# A nanobody against a bacterial antibiotic biosynthesis monooxygenase

The site on this monooxygenase mixes helices with loops, and aromatic rings with charged side chains and exposed backbone. A binder has to cover the nonpolar patches while repaying each polar group for the water it displaces. All structures and binding changes described here were predicted by computation, and none was observed experimentally.

Target sequence: MIARTWRGATRARDAEEYLAYLHATGLPGYGATPGNRGVLALRRLEGDRAEFLLVTLWDSLEAIRRFAGDDVERAVFYPEDDRFLVAREERVSHYEVVFRGEGPGS

Starting nanobody: QVQLVESGGGLVQPGGSLRLSCVDSRSSVSTNILNWYRQAPGKERELVAALAPDGYTTYADSVKGRFTISRDNAKNTVYLQMRDLKPEDTAVYYCNLRDPYNPEDSPWGQGTQVTVSS

The two are predicted to dock like this:
Amino acid sequence: MIARTWRGATRARDAEEYLAYLHATGLPGYGATPGNRGVLALRRLEGDRAEFLLVTLWDSLEAIRRFAGDDVERAVFYPEDDRFLVAREERVSHYEVVFRGEGPGS
Amino acid sequence: QVQLVESGGGLVQPGGSLRLSCVDSRSSVSTNILNWYRQAPGKERELVAALAPDGYTTYADSVKGRFTISRDNAKNTVYLQMRDLKPEDTAVYYCNLRDPYNPEDSPWGQGTQVTVSS
């Protein structure tokens, strides 16, 4: 299992509208890709910015290739991302998942 | 702008079958991730089926063994074959095509209504 991470930031005032845009674009795109195993969209307010960390879980690099194309480390952007993002990673990070625990409340 | 047209819905008795179709004049079914979603009144839209260009598929647990996603590259059409339909399958069904290289923020189409009632 592979974790794919992406970081970006908006102005704090744009955080809710950007999250709504993610719900219309990238977040469904992950879950609708065969071989995706989960999505966490994390947000942290830091002064006048909202920092976003997307952590997505995948069965394999082939599953990630379905989502991102042949250059798997390329970040995927939708047309309006430029309107929101004041900072963004152009290249993502991939990690081997060496342990995954479930909480007792499942 | 993008013109997504879903069709093939209707009223059907429990246990019946329908085949939904989707055409998008701007997208290729051979290179995109193909999806069907559904939304019942008062519920969130949910993924029903997905098909990747490499042939890999995913289905919601509630439809596994009853629904089949497919494509016809020559007709540039996505299908959802639904069998053994149940009242809980009643919803508006939407298709979606996603290009991994140039994804667009495509608006949802009108969808096609499927109603399963005796």

Residues are numbered sequentially along each chain, not by an antibody scheme. Each step modified the nanobody and was compared with the reference, the best design up to that point.

## The CDR3 tip and the edge of CDR2

The first step, Tyr101Ser, removed a CDR3 residue that lay against the target's Gly69 and hydrogen-bonded to the backbone of Asp70. It was predicted to be strongly deleterious. No reliable binding geometry emerged, perhaps because serine gave up the ring's contacts and offered nothing in return.

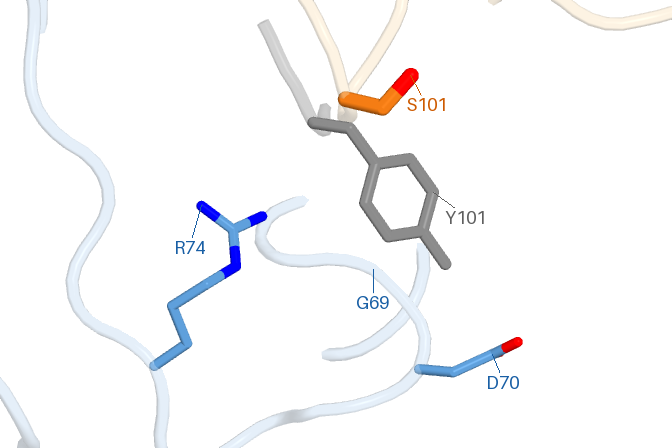
Tyr101Ser near target Gly69, Asp70 and Arg74, with the old side chain gray, the new one orange and the target's residues blue. In every panel, a dashed line is a polar contact in that particular model; a bond that most other predictions lack is treated as absent in the text.

Thr58Val altered a CDR2 residue that grazed the target's Pro34 and Gly35. It came out behind in the prediction. The nanobody bound in a different orientation, with Val58 against target Glu16, a shift that threonine's faint contacts did not explain.

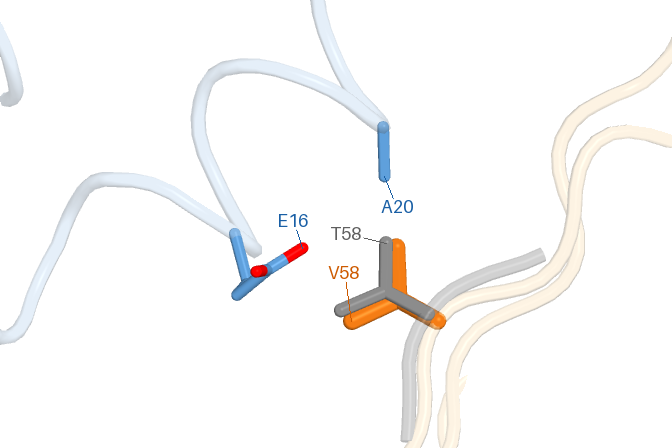
Thr58Val near target Glu16 and Ala20, with the old binder laid onto the new pose.

Tyr101Gly again removed the tyrosine that met target Gly69 and Asp70. This replacement was predicted to be beneficial and entered the reference. The backbone of Gly101 hydrogen-bonded to the main chain of target Phe67 and also to Arg74. Meanwhile, the nanobody's Arg98 left target Phe67 and Tyr78 for Gly29 and Thr33. Glycine probably allowed a loop conformation or a close approach unavailable to serine.

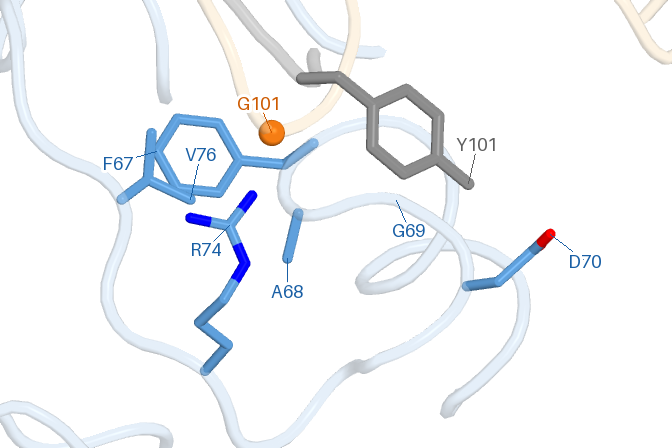
Tyr101Gly beside target Phe67, Gly69, Asp70 and Arg74.

## The surface around target Pro34 and Arg66

Ile33Phe + Ala50Met + Pro103Val changed residues resting, respectively, on the target's Arg66, its Pro34, and its Val76 and Tyr78. The variant fell far behind in the prediction and could not be placed with confidence. Crowding by the larger side chains was plausible, but no replacement could be blamed individually.

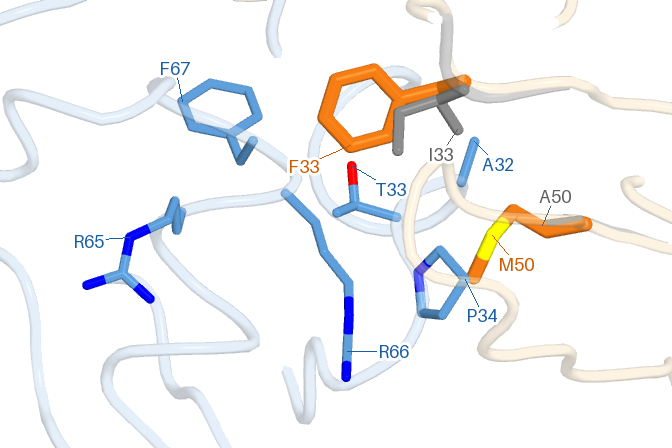
Ile33Phe + Ala50Met laid onto the earlier pose, near target Pro34 and Arg66.

Asn35Tyr + Tyr56Val + Arg98Met came next. Asn35 had hydrogen-bonded to the backbone of target Ala32, Tyr56 had leaned on Arg66, and Arg98 had bonded to Gly29 and Thr33. The predicted effect was strongly deleterious, leaving no dependable pose. Removing two hydrogen-bonding side chains from the same target segment may have contributed.

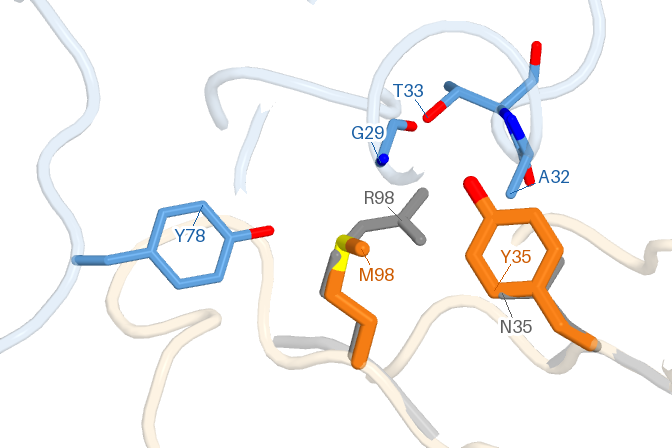
Arg98Met + Asn35Tyr laid onto the earlier pose, near target Gly29, Ala32 and Thr33.

In Ile33Val + Tyr56His + Thr57Lys, the isoleucine and tyrosine had both contacted target Arg66, while the threonine brushed Pro34. The combination came out ahead in the prediction and became the reference. His56 kept a ring against Arg66 and added a hydrogen bond, which a neutral imidazole can accept from arginine. Val33 and Lys57 touched the target only lightly. The new bond was a likely contributor, although the three replacements were not separated.

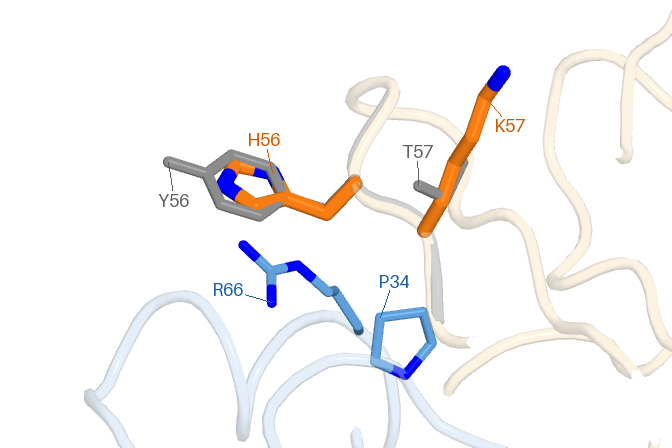
Tyr56His + Thr57Lys near target Pro34 and Arg66.

## The polar contacts of CDR2 and CDR3

Arg98Leu replaced the side chain that lay along target Gly29 and hydrogen-bonded to its backbone and to Thr33. It was predicted to be highly deleterious. The complex became uncertain, presumably because leucine had neither arginine's reach nor its hydrogen-bond donors.

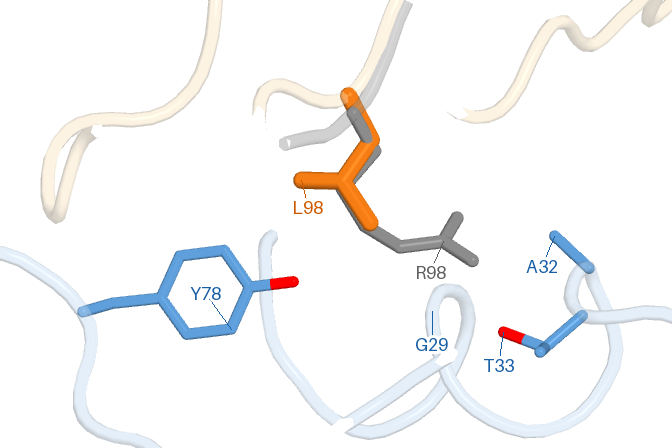
Arg98Leu laid onto the earlier pose, near target Gly29 and Thr33.

Asp54Gln neutralized the CDR2 residue that formed a salt bridge with target Arg66. The prediction put it far behind, with no settled orientation. A longer, uncharged amide was probably a poor substitute for a carboxylate facing arginine.

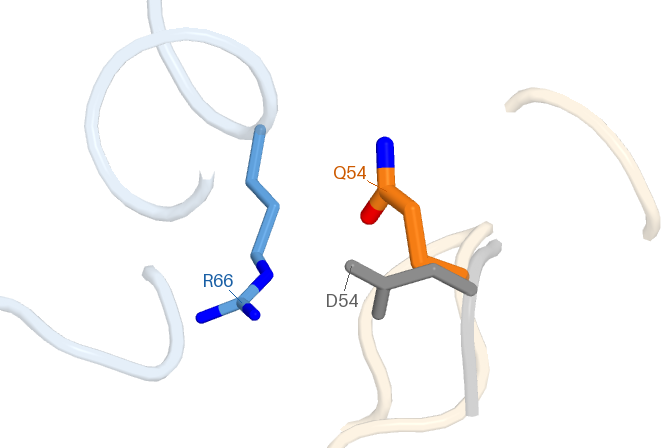
Asp54Gln laid onto the earlier pose, beside target Arg66.

## The CDR3 loop and its neighbours

Pro103Gly removed the ring nestled against target Val76 and Tyr78. The change was predicted to be strongly deleterious, and no credible complex formed. Glycine likely cost both nonpolar contact and loop rigidity, in contrast to its predicted benefit at position 101.

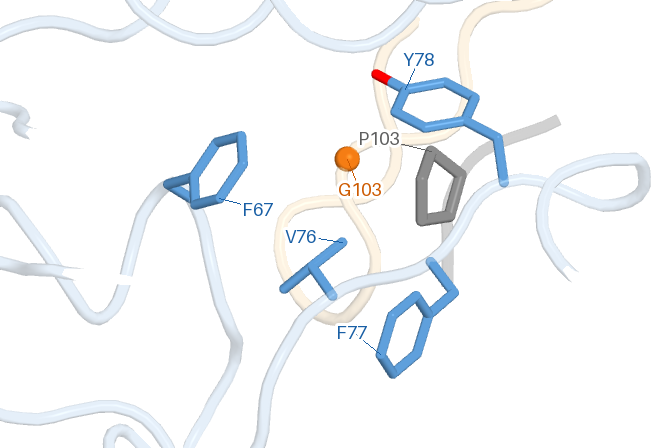
Pro103Gly laid onto the earlier pose, near target Val76 and Tyr78.

Arg98Tyr put an aromatic ring in place of the arginine bonded to target Gly29 and Thr33. It came out far behind in the prediction. As with leucine, the pose was unreliable, suggesting that bulk and a single hydroxyl could not replace a flexible side chain with several donors.

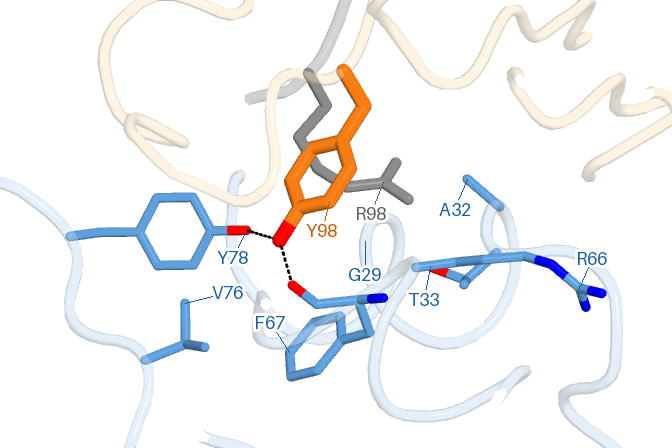
Arg98Tyr among target Gly29, Thr33, Phe67 and Tyr78.

Asp54Asn + His56Tyr + Gly101Tyr altered the two CDR2 partners of target Arg66 and the glycine bonded to Phe67. Together they were predicted to be highly deleterious, yielding no trustworthy geometry. Both tyrosines had been tolerated in the starting design, so suspicion fell on the lost charge at position 54. The variant also reversed replacements from both earlier predicted gains, however, so the cause was not isolated.

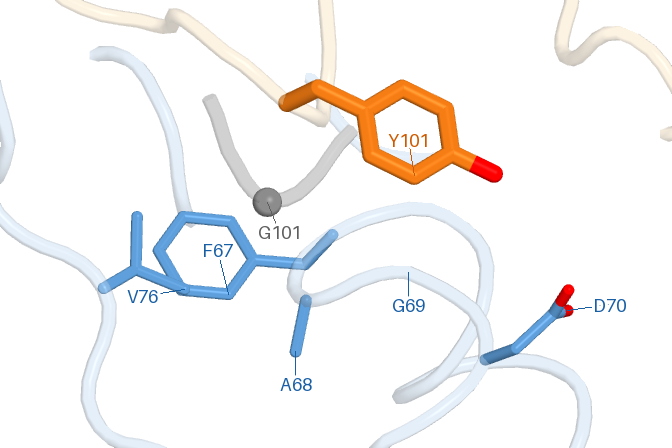
Gly101Tyr laid onto the earlier pose, near target Phe67, Gly69 and Asp70.

Pro100Ile exchanged a proline that sat against target Arg66. The variant trailed far behind in the prediction and lacked a well-defined pose. Isoleucine retained nonpolar character, so the missing property may have been proline's constraint on the backbone.

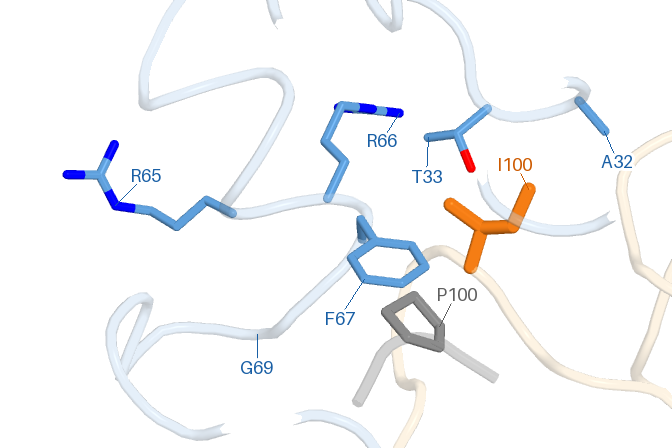
Pro100Ile near target Arg65, Arg66 and Phe67.

Ala50Leu enlarged the CDR2 methyl group that touched target Pro34. A strongly deleterious effect was predicted, and the nanobody found no convincing placement. There was probably little room here, a reading consistent with the earlier variant containing Met50.

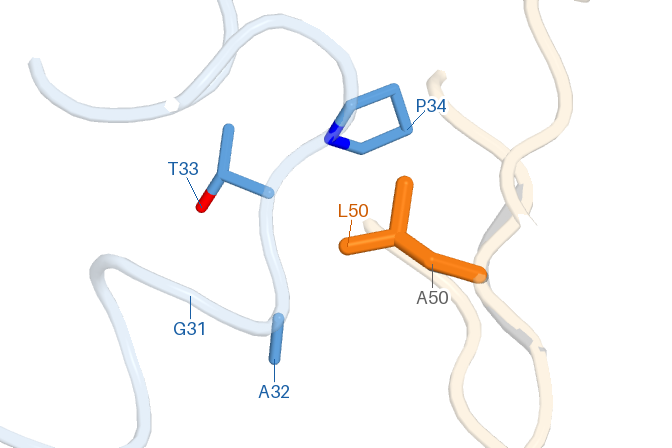
Ala50Leu laid onto the earlier pose, near target Ala32 and Pro34.

Pro100Arg placed a positive charge where proline had met target Arg66. It came out far behind in the prediction, even though Arg100 still contacted Arg66. Loss of the proline's shape could account for both replacements at this position, with charge repulsion a possible extra cost here.

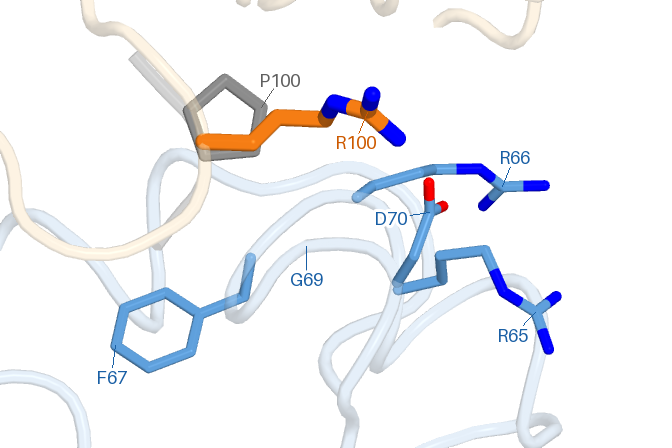
Pro100Arg near target Arg65, Arg66 and Asp70.

## The rim around target Tyr21 and Ala32

Leu51His + Pro103Phe + Asp105Ser spanned two loops. Leu51 had skimmed target Pro34, Pro103 had rested on Val76 and Tyr78, and Asp105 had hydrogen-bonded to Tyr21 and touched Pro79. The set was predicted to be strongly deleterious.

Phe103 reached further, adding target Gly26, Tyr30, Phe67 and Phe77 to its contacts, while His51 stayed peripheral. Ser105 made no lasting contact, and the nanobody's Arg98 moved from Gly29 to the backbone of Arg66 and Phe67. The wider aromatic contact apparently did not offset the other changes, though their individual effects remained unknown.

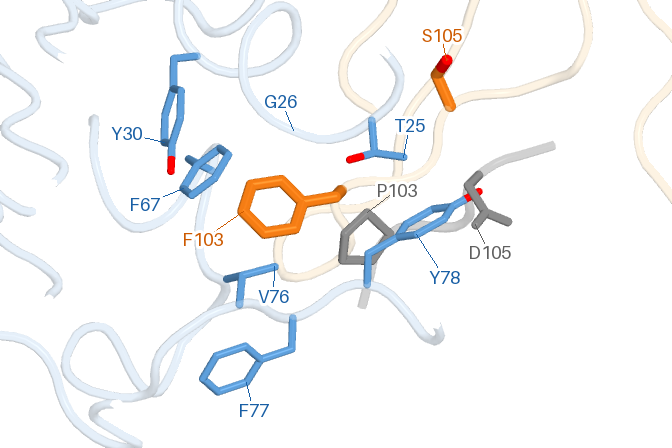
Pro103Phe + Asp105Ser near target Tyr30, Phe67, Val76 and Tyr78.

Asn35Arg lengthened the CDR1 side chain that hydrogen-bonded to the backbone of target Ala32. The prediction placed it far behind. The nanobody adopted another orientation, in which Arg35 formed salt bridges with target Glu17 and Glu80 but lay close to the like-charged Arg83. Arginine was probably too large for the original position, and new salt bridges did not compensate.

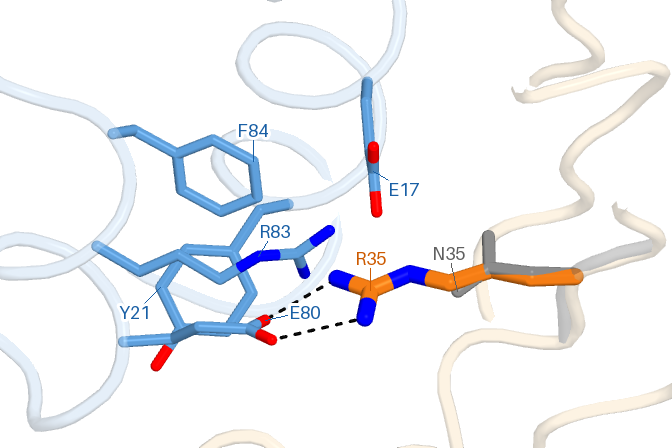
Asn35Arg near target Glu17, Glu80 and Arg83, with the old binder laid onto the new pose.

Glu104Asp shortened a CDR3 side chain in marginal contact with target Tyr78 and Pro79. It was predicted to be strongly deleterious, with no dependable pose. Those slight contacts did not explain so large an effect.

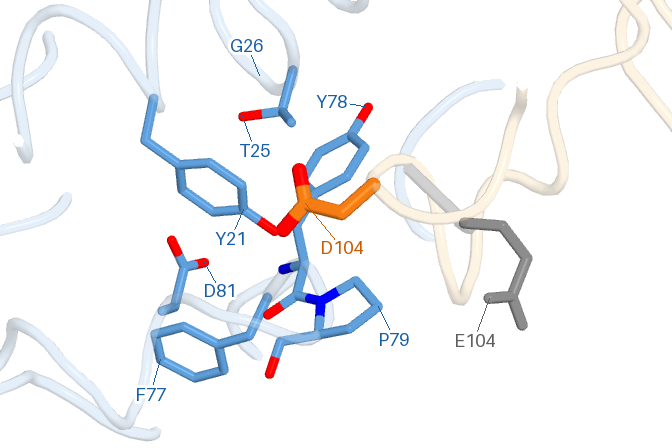
Glu104Asp laid onto the earlier pose, near target Tyr78 and Pro79.

## The interface as a whole

The best design carried Ile33Val + Tyr56His + Thr57Lys + Tyr101Gly. It came out far ahead of the starting nanobody in the prediction, with a confidently modelled interface.

Final nanobody: QVQLVESGGGLVQPGGSLRLSCVDSRSSVSTNVLNWYRQAPGKERELVAALAPDGHKTYADSVKGRFTISRDNAKNTVYLQMRDLKPEDTAVYYCNLRDPGNPEDSPWGQGTQVTVSS

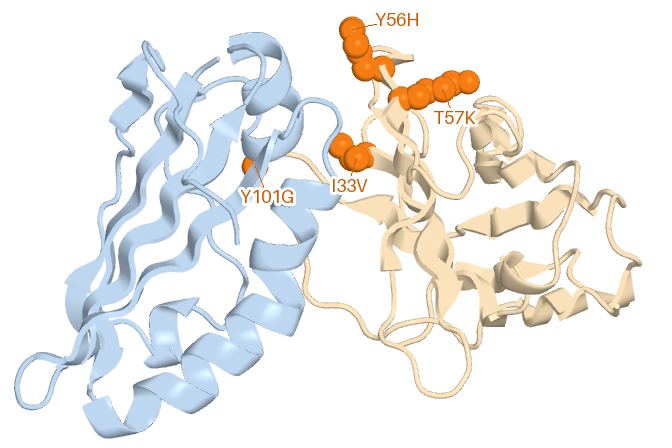
The final complex, with the target pale blue, the binder pale orange and the side chains that differ from the start as orange spheres.

The predictions favored surrounding target Arg66 with a carboxylate at nanobody position 54, a hydrogen-bonding histidine at 56 (tested only in combination) and proline at 100. Along the target segment from Gly29 to Pro34, they favored arginine at 98 and a compact asparagine at 35 as hydrogen-bond partners, with a small alanine at 50.

At the CDR3 tip, glycine was preferred at 101, where its backbone paired with target Phe67. The nanobody's Pro103 covered target Val76 and Tyr78, and its Asp105 bonded to target Tyr21.

The predictions argued against neutralizing position 54, replacing Arg98 with hydrophobic or aromatic residues, enlarging positions 35 or 50, and removing either CDR3 proline. Even conservative replacements at the lightly engaged Thr58 and Glu104 were disfavored, so sparse contact was no guarantee that a position was free to change.